How does an antibody grip a surface where greasy side chains lie scattered among lysines and other polar groups? Covering the former sheds water favorably, while burying the latter without partners carries a cost. That is the problem at this site on IspD (2-C-methyl-D-erythritol 4-phosphate cytidylyltransferase) from Wigglesworthia glossinidia brevipalpis. All structures and outcomes here are computed: plausible predictions, but untested by experiment.

The target: MINHPEIIVIFPAAGIGKRMGYKYPKQYIKIKNKTILEHSISLFIDKIYVKKILIAINKKDYWFNKLSILKNKKINIVIGGKSRTESVISALKFVSKVDWVLVHDAVRPCLHKNDLNKLLKVINISPFGAILAAPIYDTVKKSYGNFISHTIKRNKLWRALTPQLFNLKILINCLKIITSKGEIITDESSALEKCGYKLNLVHGRSDNIKITYPEDLNFANFFINNIKE

The starting antibody Fv, our first baseline: VH: QVQLVQSGAEVKKPGSSVKVSCKASGGTFSDYAMHWVRQAPGQGLEWIGYIIPMFGDADYNQKFKDKATITADESTNTAYMELSSLRSEDTAVYYCARQSYRGTEYLFDYWGQGTLVTVSS VL: DIQMTQSPSTLSASVGDRVTITCSASSSISNMHWYQQKPGKAPKLLIYAASSLESGVPARFSGSGSGTEFTLTISSLQPDDFATYYCQQHNSYPYTFGQGTKVEVK

This is the structural model for those sequences.
């Protein structure tokens, strides 16, 4: 009966966020009466092709159970690990009966619907997956201590964003291989790269920011106002 | 707000085909399911099938899988339904309806105005 | 397929009457809706998820029921309420509608 893809979305949200200076994890900071986490999830809730949303939280998380979003049938929690990679692996243990997964940062509340749709269309053309990415606008310098070594050509260089879209079986296998070798990765796409898989780059908007520092809250507040639909 | 505008009434001979359009405005088109429902004269409503435009594959009520072909054109925000091998019992008003999410449930809250297809010899 | 059966098929009523329409599902469902349809018009959503009133729908409309038995009630019929009413299960493919209940002037 169902011919369209069904997708599970994973949010690694086990971090503490000490760089923000708050006494609680940054994903629970509120913008316009919703937490950053809730903003980051909201685009996925009403999509009929999203079967389940898995949120990996810290085992000492005291804040998630207070969120009204917990009442939504699609929302499930798992206990994350010490690292982003361990948190994603923990969530993947509960993923079944889908071919595709999305991994999205819990602190990217400014994703536009059109970017998500462009990313998901890759399902029609790739067996492996894709990431959202934005071009680098500033001149890039390589350092040597406190000195400039040289300028790196920024053409063909991209900032990796999320969501990132993966074939489920390939992602699981690549993360298993990477962790067995003790390798450290900063995003899930690099695990597929190290295993030799070719991922698509999907040109996304630069305002899909990751909230990292206190000043990012002002940018996020502005950008959320400009997200319609 | 979402608005659905359908193509005009059609009069067709048995054995021919017809393609009905449903143009959406006032919201995103690509990621929401567009459904088709028919109503024969003096009869109730029958669900035909749906498409999620960005994925391109349609799903059908088994009764209609050999009768209807549902497609979408993202560049024009238009869904289509083609009916083949028309017979007199295919005479009906055909509606498009957008699936929406309320609370934690799906429903049809936006409907096109309907397209009458009349099949007569 | 889940069959939806409405009762009655036709109902004659006067302004001010309390009107009750029932809908039976052939198996237990958790997501069903009620629609109003006037001649020449598309169906209009009245009640979703059995009992939740759609925005802009007058408070005289209410829905109740669960499992296999559902009821639409109009507490005091108004002239604008003469129409055909359909129940619909949105629980499982294929989605199915009741055969309709026409509420007409006595």
């Amino acid at each position: 009966m169902i011919n369209h893809p069904e997708i599970i979305v994973i949010f690694p949200a086990a971090g503490i966020g000490k760089r923000m200076g708050y006494k609680y994890p940054k994903q629970y900071i509120k913008i316009k009466n919703k937490t950053i986490l809730e903003h980051s999830i909201s685009l996925f809730i009403d999509k009929i092709y999203v079967k389940k949303i898995l949120i990996a939280i810290n085992k000492k998380d005291y804040w998630f159970n207070k969120l009204s979003i917990l009442k939504n049938k699609k929302i499930n929690i798992v206990i994350g690990g010490k690292s982003r990679t361990e948190s994603v692996i923990s969530a993947l243990k509960f993923v079944s009966k889908v071919d595709w997964v999305l991994v999205h940062d819990a602190v990217r509340p400014c994703l536009h619907k059109n970017d998500l749709n462009k990313l998901l269309k890759v399902i029609n053309i790739s067996p492996f997956g894709a990431i959202l990415a934005a071009p680098i606008y500033d001149t890039v310098k390589k350092s040597y201590g406190n000195f400039i070594s040289h300028t790196i050509k920024r053409n063909k260089l991209w900032r990796a964003l999320t969501p990132q879209l993966f074939n489920l079986k390939i992602l699981i296998n690549c993360l298993k291989i990477i962790t067995s070798k003790g390798e450290i990765i900063t995003d899930e796409s690099s695990a597929l790269e190290k295993c030799g898989y070719k991922l698509n780059l999907v040109h996304g908007r630069s305002d899909n920011i990751k909230i990292t520092y206190p000043e990012d809250l002002n940018f996020a507040n502005f950008f959320i106002n400009n997200i319609k639909e | 707000q979402v608005q659905l505008v359908q193509s005009g009434a059609e009069v067709k001979k048995p054995g021919s085909s017809v393609k009905v359009s449903c143009k959406a405005s006032g919201g995103t088109f690509s990621d929401y399911a567009m459904h088709w429902v028919r109503q024969a004269p003096g009869q109730g409503l029958e669900w035909i099938g749906y498409i999620i435009p960005m994925f391109g594959d349609a799903d059908y009520n088994q009764k209609f899988k050999d009768k209807a072909t549902i497609t979408a054109d993202e560049s024009t925000n238009t869904a289509y339904m083609e009916l083949s091998s028309l017979r007199s019992e295919d005479t009906a008003v055909y509606y498009c309806a957008r699936q929406s999410y309320r609370g934690t449930e799906y429903l049809f809250d936006y409907w096109g105005q309907g397209t009458l297809v009349t099949v007569s010899s | 397929d889940i069959q939806m059966t409405q009762s009655p098929s036709t109902l004659s009523a006067s302004v001010g009457d309390r009107v009750t329409i029932t809908c039976s599902a052939s198996s237990s469902i958790s997501n069903m809706h009620w629609y109003q349809q006037k001649p020449g018009k598309a169906p209009k959503l009245l009640i979703y998820a059995a009992s939740s009133l759609e925005s802009g729908v007058p408070a005289r409309f209410s829905g109740s029921g669960s499992g296999t038995e559902f009821t639409l009630t109009i507490s005091s019929l108004q002239p604008d309420d003469f129409a055909t009413y359909y129940c619909q299960q949105h629980n499982s493919y294929p989605y199915t509608f009741g055969q309709g209940t026409k509420v007409e002037v006595k």

Numbering runs sequentially along each chain. Each variant is compared with the baseline, the best design so far.

## Heavy-chain T104N

Q: What does T104N do in CDR-H3?

A: It is strongly disfavored by the calculation. Threonine rests against target N72, whereas the asparagine variant cannot be placed reliably. Trading a methyl-bearing side chain for a more polar amide may cost packing.

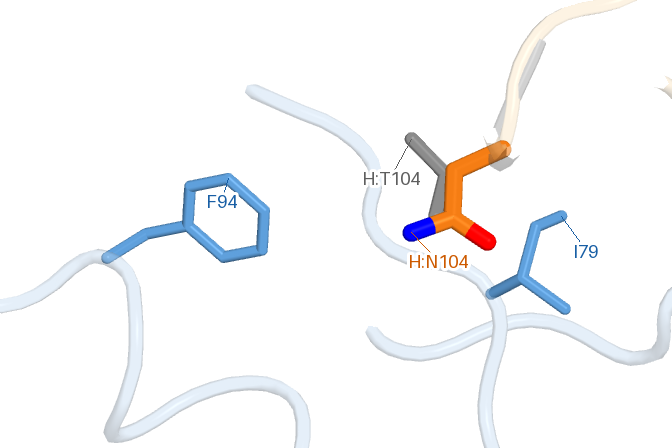
Heavy-chain T104N near target I79 and F94 (blue), with the old binder laid onto the new pose, the old side chain gray and the new one orange. Dashes in these pictures mark polar contacts in a single prediction; some don't hold up in repeat predictions, and the text doesn't count them.

## Heavy-chain M54T and F55R

Q: How do M54T and F55R fare together in CDR-H2?

A: Predicted binding is sharply reduced. The original methionine and phenylalanine both cover target Y49 and L120, and no dependable pose emerges without them. A small polar group and a charge probably suit this patch poorly, though their effects cannot be separated.

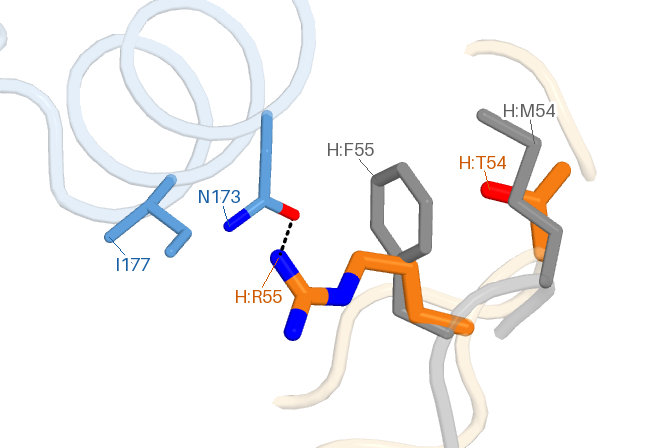
Heavy-chain M54T and F55R near target N173 and I177, with the old binder overlaid on the new pose.

## Heavy-chain D31M and M54E

Q: What about pairing D31M in CDR-H1 with M54E?

A: The pair is expected to hurt badly. Heavy-chain D31 forms a salt bridge with target K47, which methionine cannot make, and glutamate would bring charge to the patch around target L120. Either could matter, but the variant's placement is too uncertain to tell.

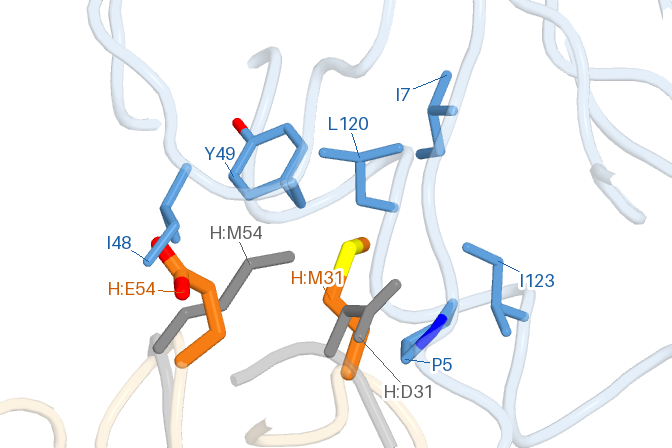
Heavy-chain D31M and M54E with target I48, Y49 and L120, the old binder superimposed on the new pose.

## Heavy-chain M54L and D57I

Q: What follows from M54L and D57I, both in CDR-H2?

A: Predicted binding is improved, and this becomes the baseline. Leucine keeps methionine's contacts with target Y49, N117, L120 and K121. Where aspartate only grazes target N3, isoleucine lies against N3 and H4, although heavy-chain A58 loses its backbone hydrogen bond to N3. The added packing may explain the gain, but neither substitution is tested alone.

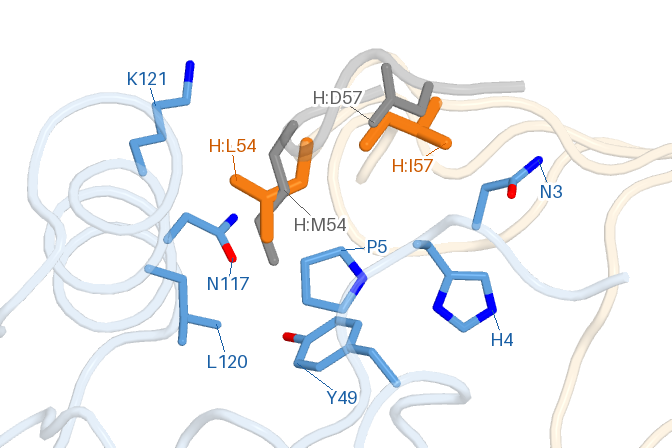
Heavy-chain M54L and D57I with target N3, H4, Y49 and L120.

## Heavy-chain L54S and I57D

Q: Where does L54S lead when combined with the reversion I57D?

A: The calculation strongly disfavors it, leaving no trustworthy pose. Since the starting design accommodates heavy-chain D57, suspicion falls on serine, which is probably too small and polar to replace leucine against target Y49 and L120.

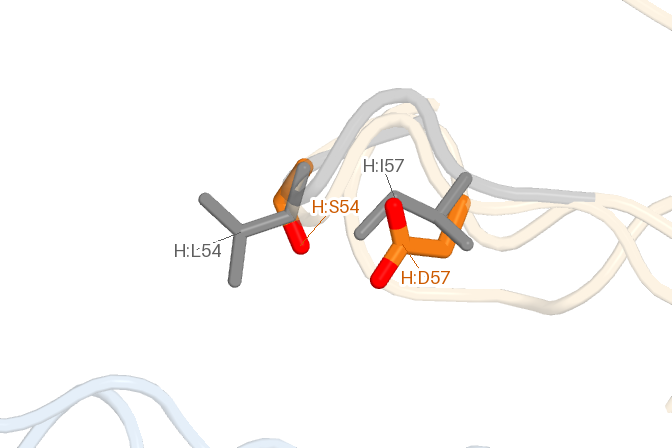
Heavy-chain L54S and I57D, with the old binder laid onto the new pose and no target residue close enough to draw.

## Heavy-chain I57D and Y101H

Q: And if I57D accompanies Y101H in CDR-H3?

A: Predicted binding falls steeply, and the pose is uncertain. Heavy-chain Y101 lies against target I45 and D46 and hydrogen-bonds to N72, a span that histidine may be too short to cover. Removing isoleucine from beside target N3 and H4 could also contribute.

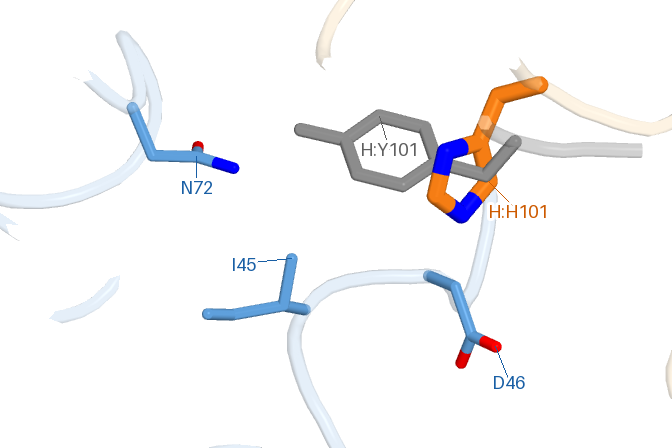
Heavy-chain Y101H with target I45, D46 and N72.

## Heavy-chain T28D

Q: T28D adds a negative charge to CDR-H1. What is the effect?

A: Predicted binding is essentially unchanged, so the baseline stays. Threonine's hydrogen bond to target K113 gives way to a salt bridge, but the aspartate also sits near target E229. Attraction and repulsion may roughly cancel.

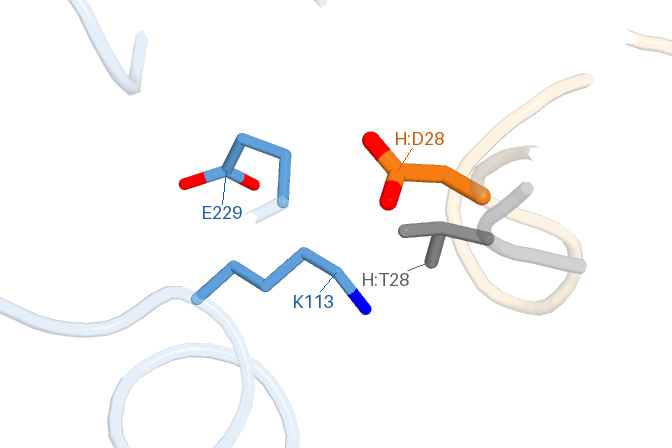
Heavy-chain T28D with target K113 and E229.

## Heavy-chain T104W

Q: How does CDR-H3 respond to T104W?

A: The substitution is expected to help and joins the baseline. Threonine touches only target N72, while tryptophan also reaches I45 and I69. Its broad ring plausibly covers hydrophobic surface that neither threonine nor asparagine can.

Nearby, heavy-chain Y106 gains a hydrogen bond to the backbone of target D46. Target K73 trades its salt bridge with heavy-chain E105 for a hydrogen bond with light-chain S30.

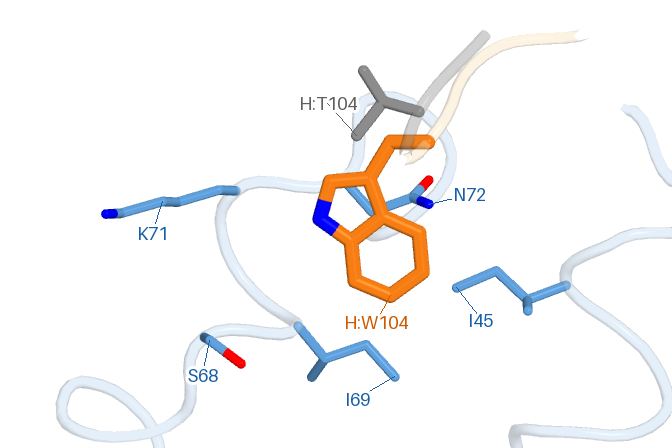
Heavy-chain T104W with target I45, I69 and N72.

## Heavy-chain Q99Y

Q: What happens with Q99Y, at the base of CDR-H3?

A: It is heavily disfavored by the calculation. Glutamine scarcely reaches target I48, while tyrosine settles against it. However, heavy-chain Y106 loses a hydrogen bond to the I48 backbone, and heavy-chain D59 shifts one from target N3 to H4. The ring may disturb its neighbors, though these contacts do not fully explain so large a drop.

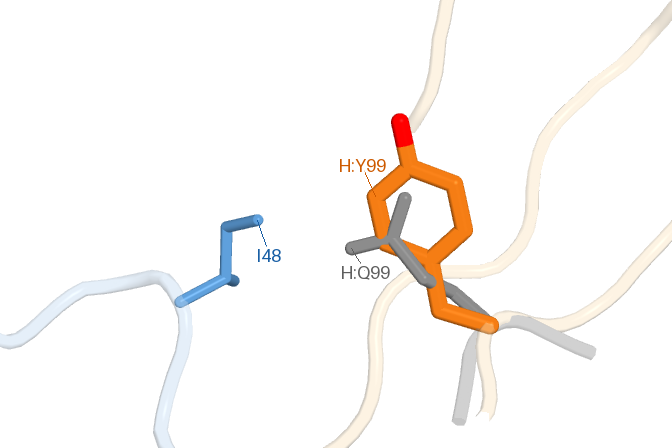
Heavy-chain Q99Y with target I48.

## Heavy-chain Y106M

Q: Y106M exchanges a CDR-H3 ring for a flexible chain. How does it fare?

A: Predicted binding is greatly reduced. Tyrosine fits against target D46, I48 and K74, hydrogen-bonding to K74 and to the backbone of the other two. The variant has no reliable pose, plausibly because methionine supplies neither a flat ring nor a hydroxyl.

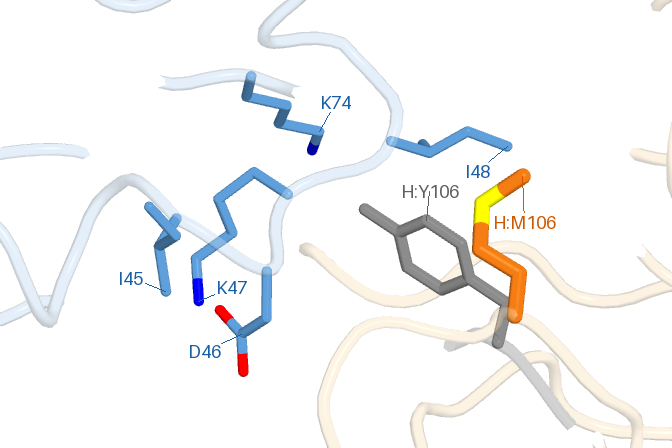
Heavy-chain Y106M with target D46, I48 and K74.

## Heavy-chain I57T

Q: What does I57T change in CDR-H2?

A: It is slightly favored by the calculation and is carried forward. Threonine preserves isoleucine's contacts with target N3 and H4. The backbone hydrogen bond from heavy-chain A58 to target N3 returns, as does the salt bridge from heavy-chain E105 to target K73. A smaller branched side chain may offer packing that aspartate lacks while leaving the backbone room.

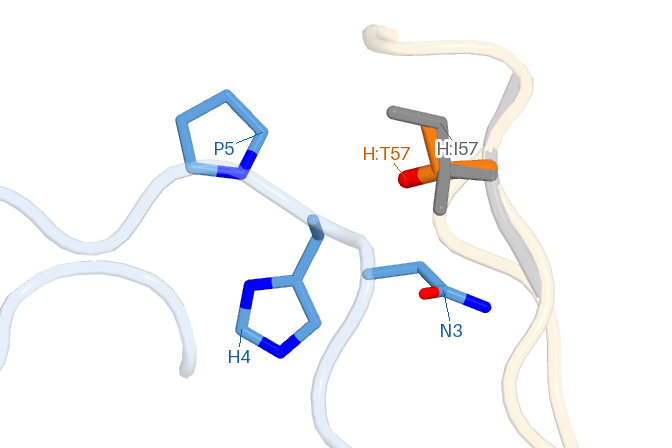
Heavy-chain I57T with target N3, H4 and P5.

## Heavy-chain F55L

Q: F55L swaps one hydrophobic CDR-H2 residue for another. What results?

A: It is expected to hurt severely. Phenylalanine nestles against target P5, Y49 and L120, and with leucine the complex has no convincing arrangement. Hydrophobicity alone seems insufficient here, so the ring's size and shape probably matter.

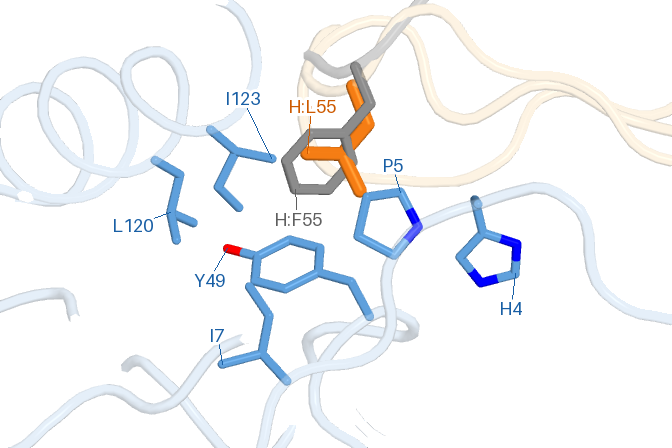
Heavy-chain F55L with target P5, Y49 and L120.

## Heavy-chain T28Y

Q: How does T28Y play out in CDR-H1?

A: Predicted binding stays about level, and threonine is kept. Tyrosine still touches target K113 but gives up the hydrogen bond. Elsewhere, heavy-chain Y32 gains a hydrogen bond to target K47 while heavy-chain Y106 loses contact with target D46, shifts that may offset each other.

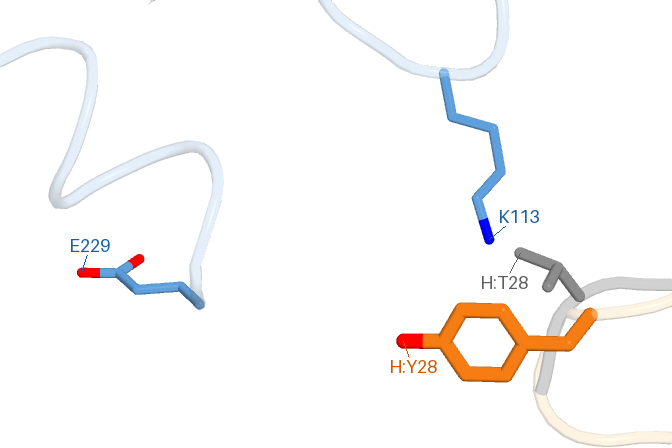
Heavy-chain T28Y with target K113 and E229.

## Heavy-chain Y106K

Q: What comes of placing a positive charge in CDR-H3 with Y106K?

A: The calculation disfavors it by a wide margin, and the pose is unresolved. Baseline tyrosine hydrogen-bonds to target K74 and the backbone of D46, K47 and I48. Lysine, like methionine, probably cannot reproduce this network, and it may also repel K74.

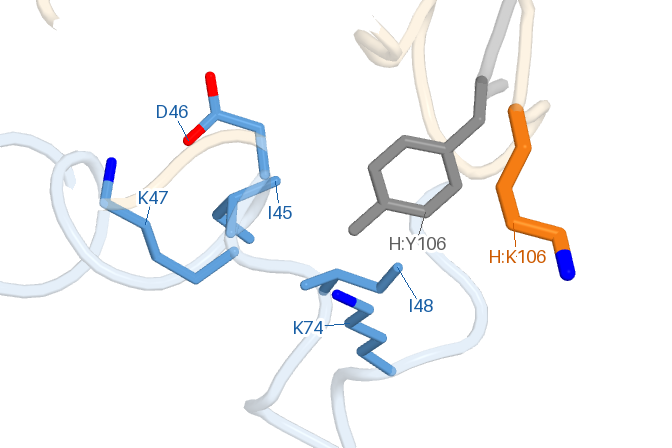
Heavy-chain Y106K with target D46, K47, I48 and K74.

## What the target asks of a binder

The best design carries heavy-chain M54L, D57T and T104W. Its predicted binding is far better than the start's, and its interface is modelled with confidence.

Its sequence: VH: QVQLVQSGAEVKKPGSSVKVSCKASGGTFSDYAMHWVRQAPGQGLEWIGYIIPLFGTADYNQKFKDKATITADESTNTAYMELSSLRSEDTAVYYCARQSYRGWEYLFDYWGQGTLVTVSS VL: DIQMTQSPSTLSASVGDRVTITCSASSSISNMHWYQQKPGKAPKLLIYAASSLESGVPARFSGSGSGTEFTLTISSLQPDDFATYYCQQHNSYPYTFGQGTKVEVK

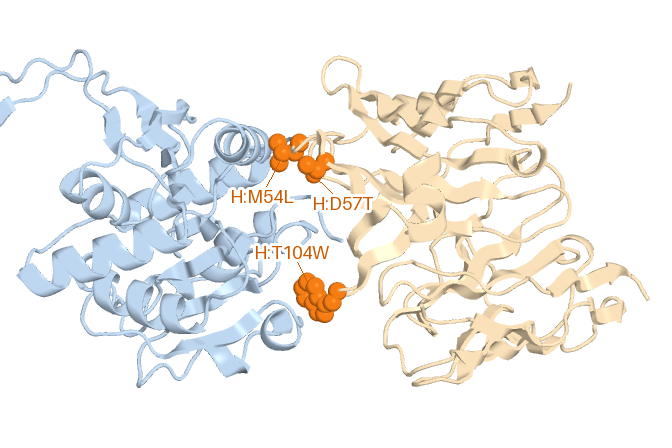
The whole final complex, with the target pale blue, the binder pale orange and side chains that differ from the start as orange spheres.

The predictions favor an interface carried by heavy-chain CDR-H2 and CDR-H3. In CDR-H2, that means a hydrophobic residue such as leucine at 54 and phenylalanine at 55, covering target Y49 and L120. At heavy-chain 57, a neutral, branched side chain suits target N3 and H4, with threonine narrowly ahead of isoleucine.

In CDR-H3, they favor tryptophan at 104 to reach target I45 and I69, and tyrosine at 106 to combine packing with hydrogen bonds. Heavy-chain Y101 and D31 also look worth keeping, although each is changed only alongside another substitution. Heavy-chain 28 is permissive, accepting aspartate or tyrosine with little effect.

The predictions argue against polar or charged residues at heavy-chain 54 and 55, removing the ring at 55 or 106, asparagine at 104, and tyrosine at 99. Extra bulk appears to pay where it covers hydrophobic surface while leaving the target's nearby polar groups with partners.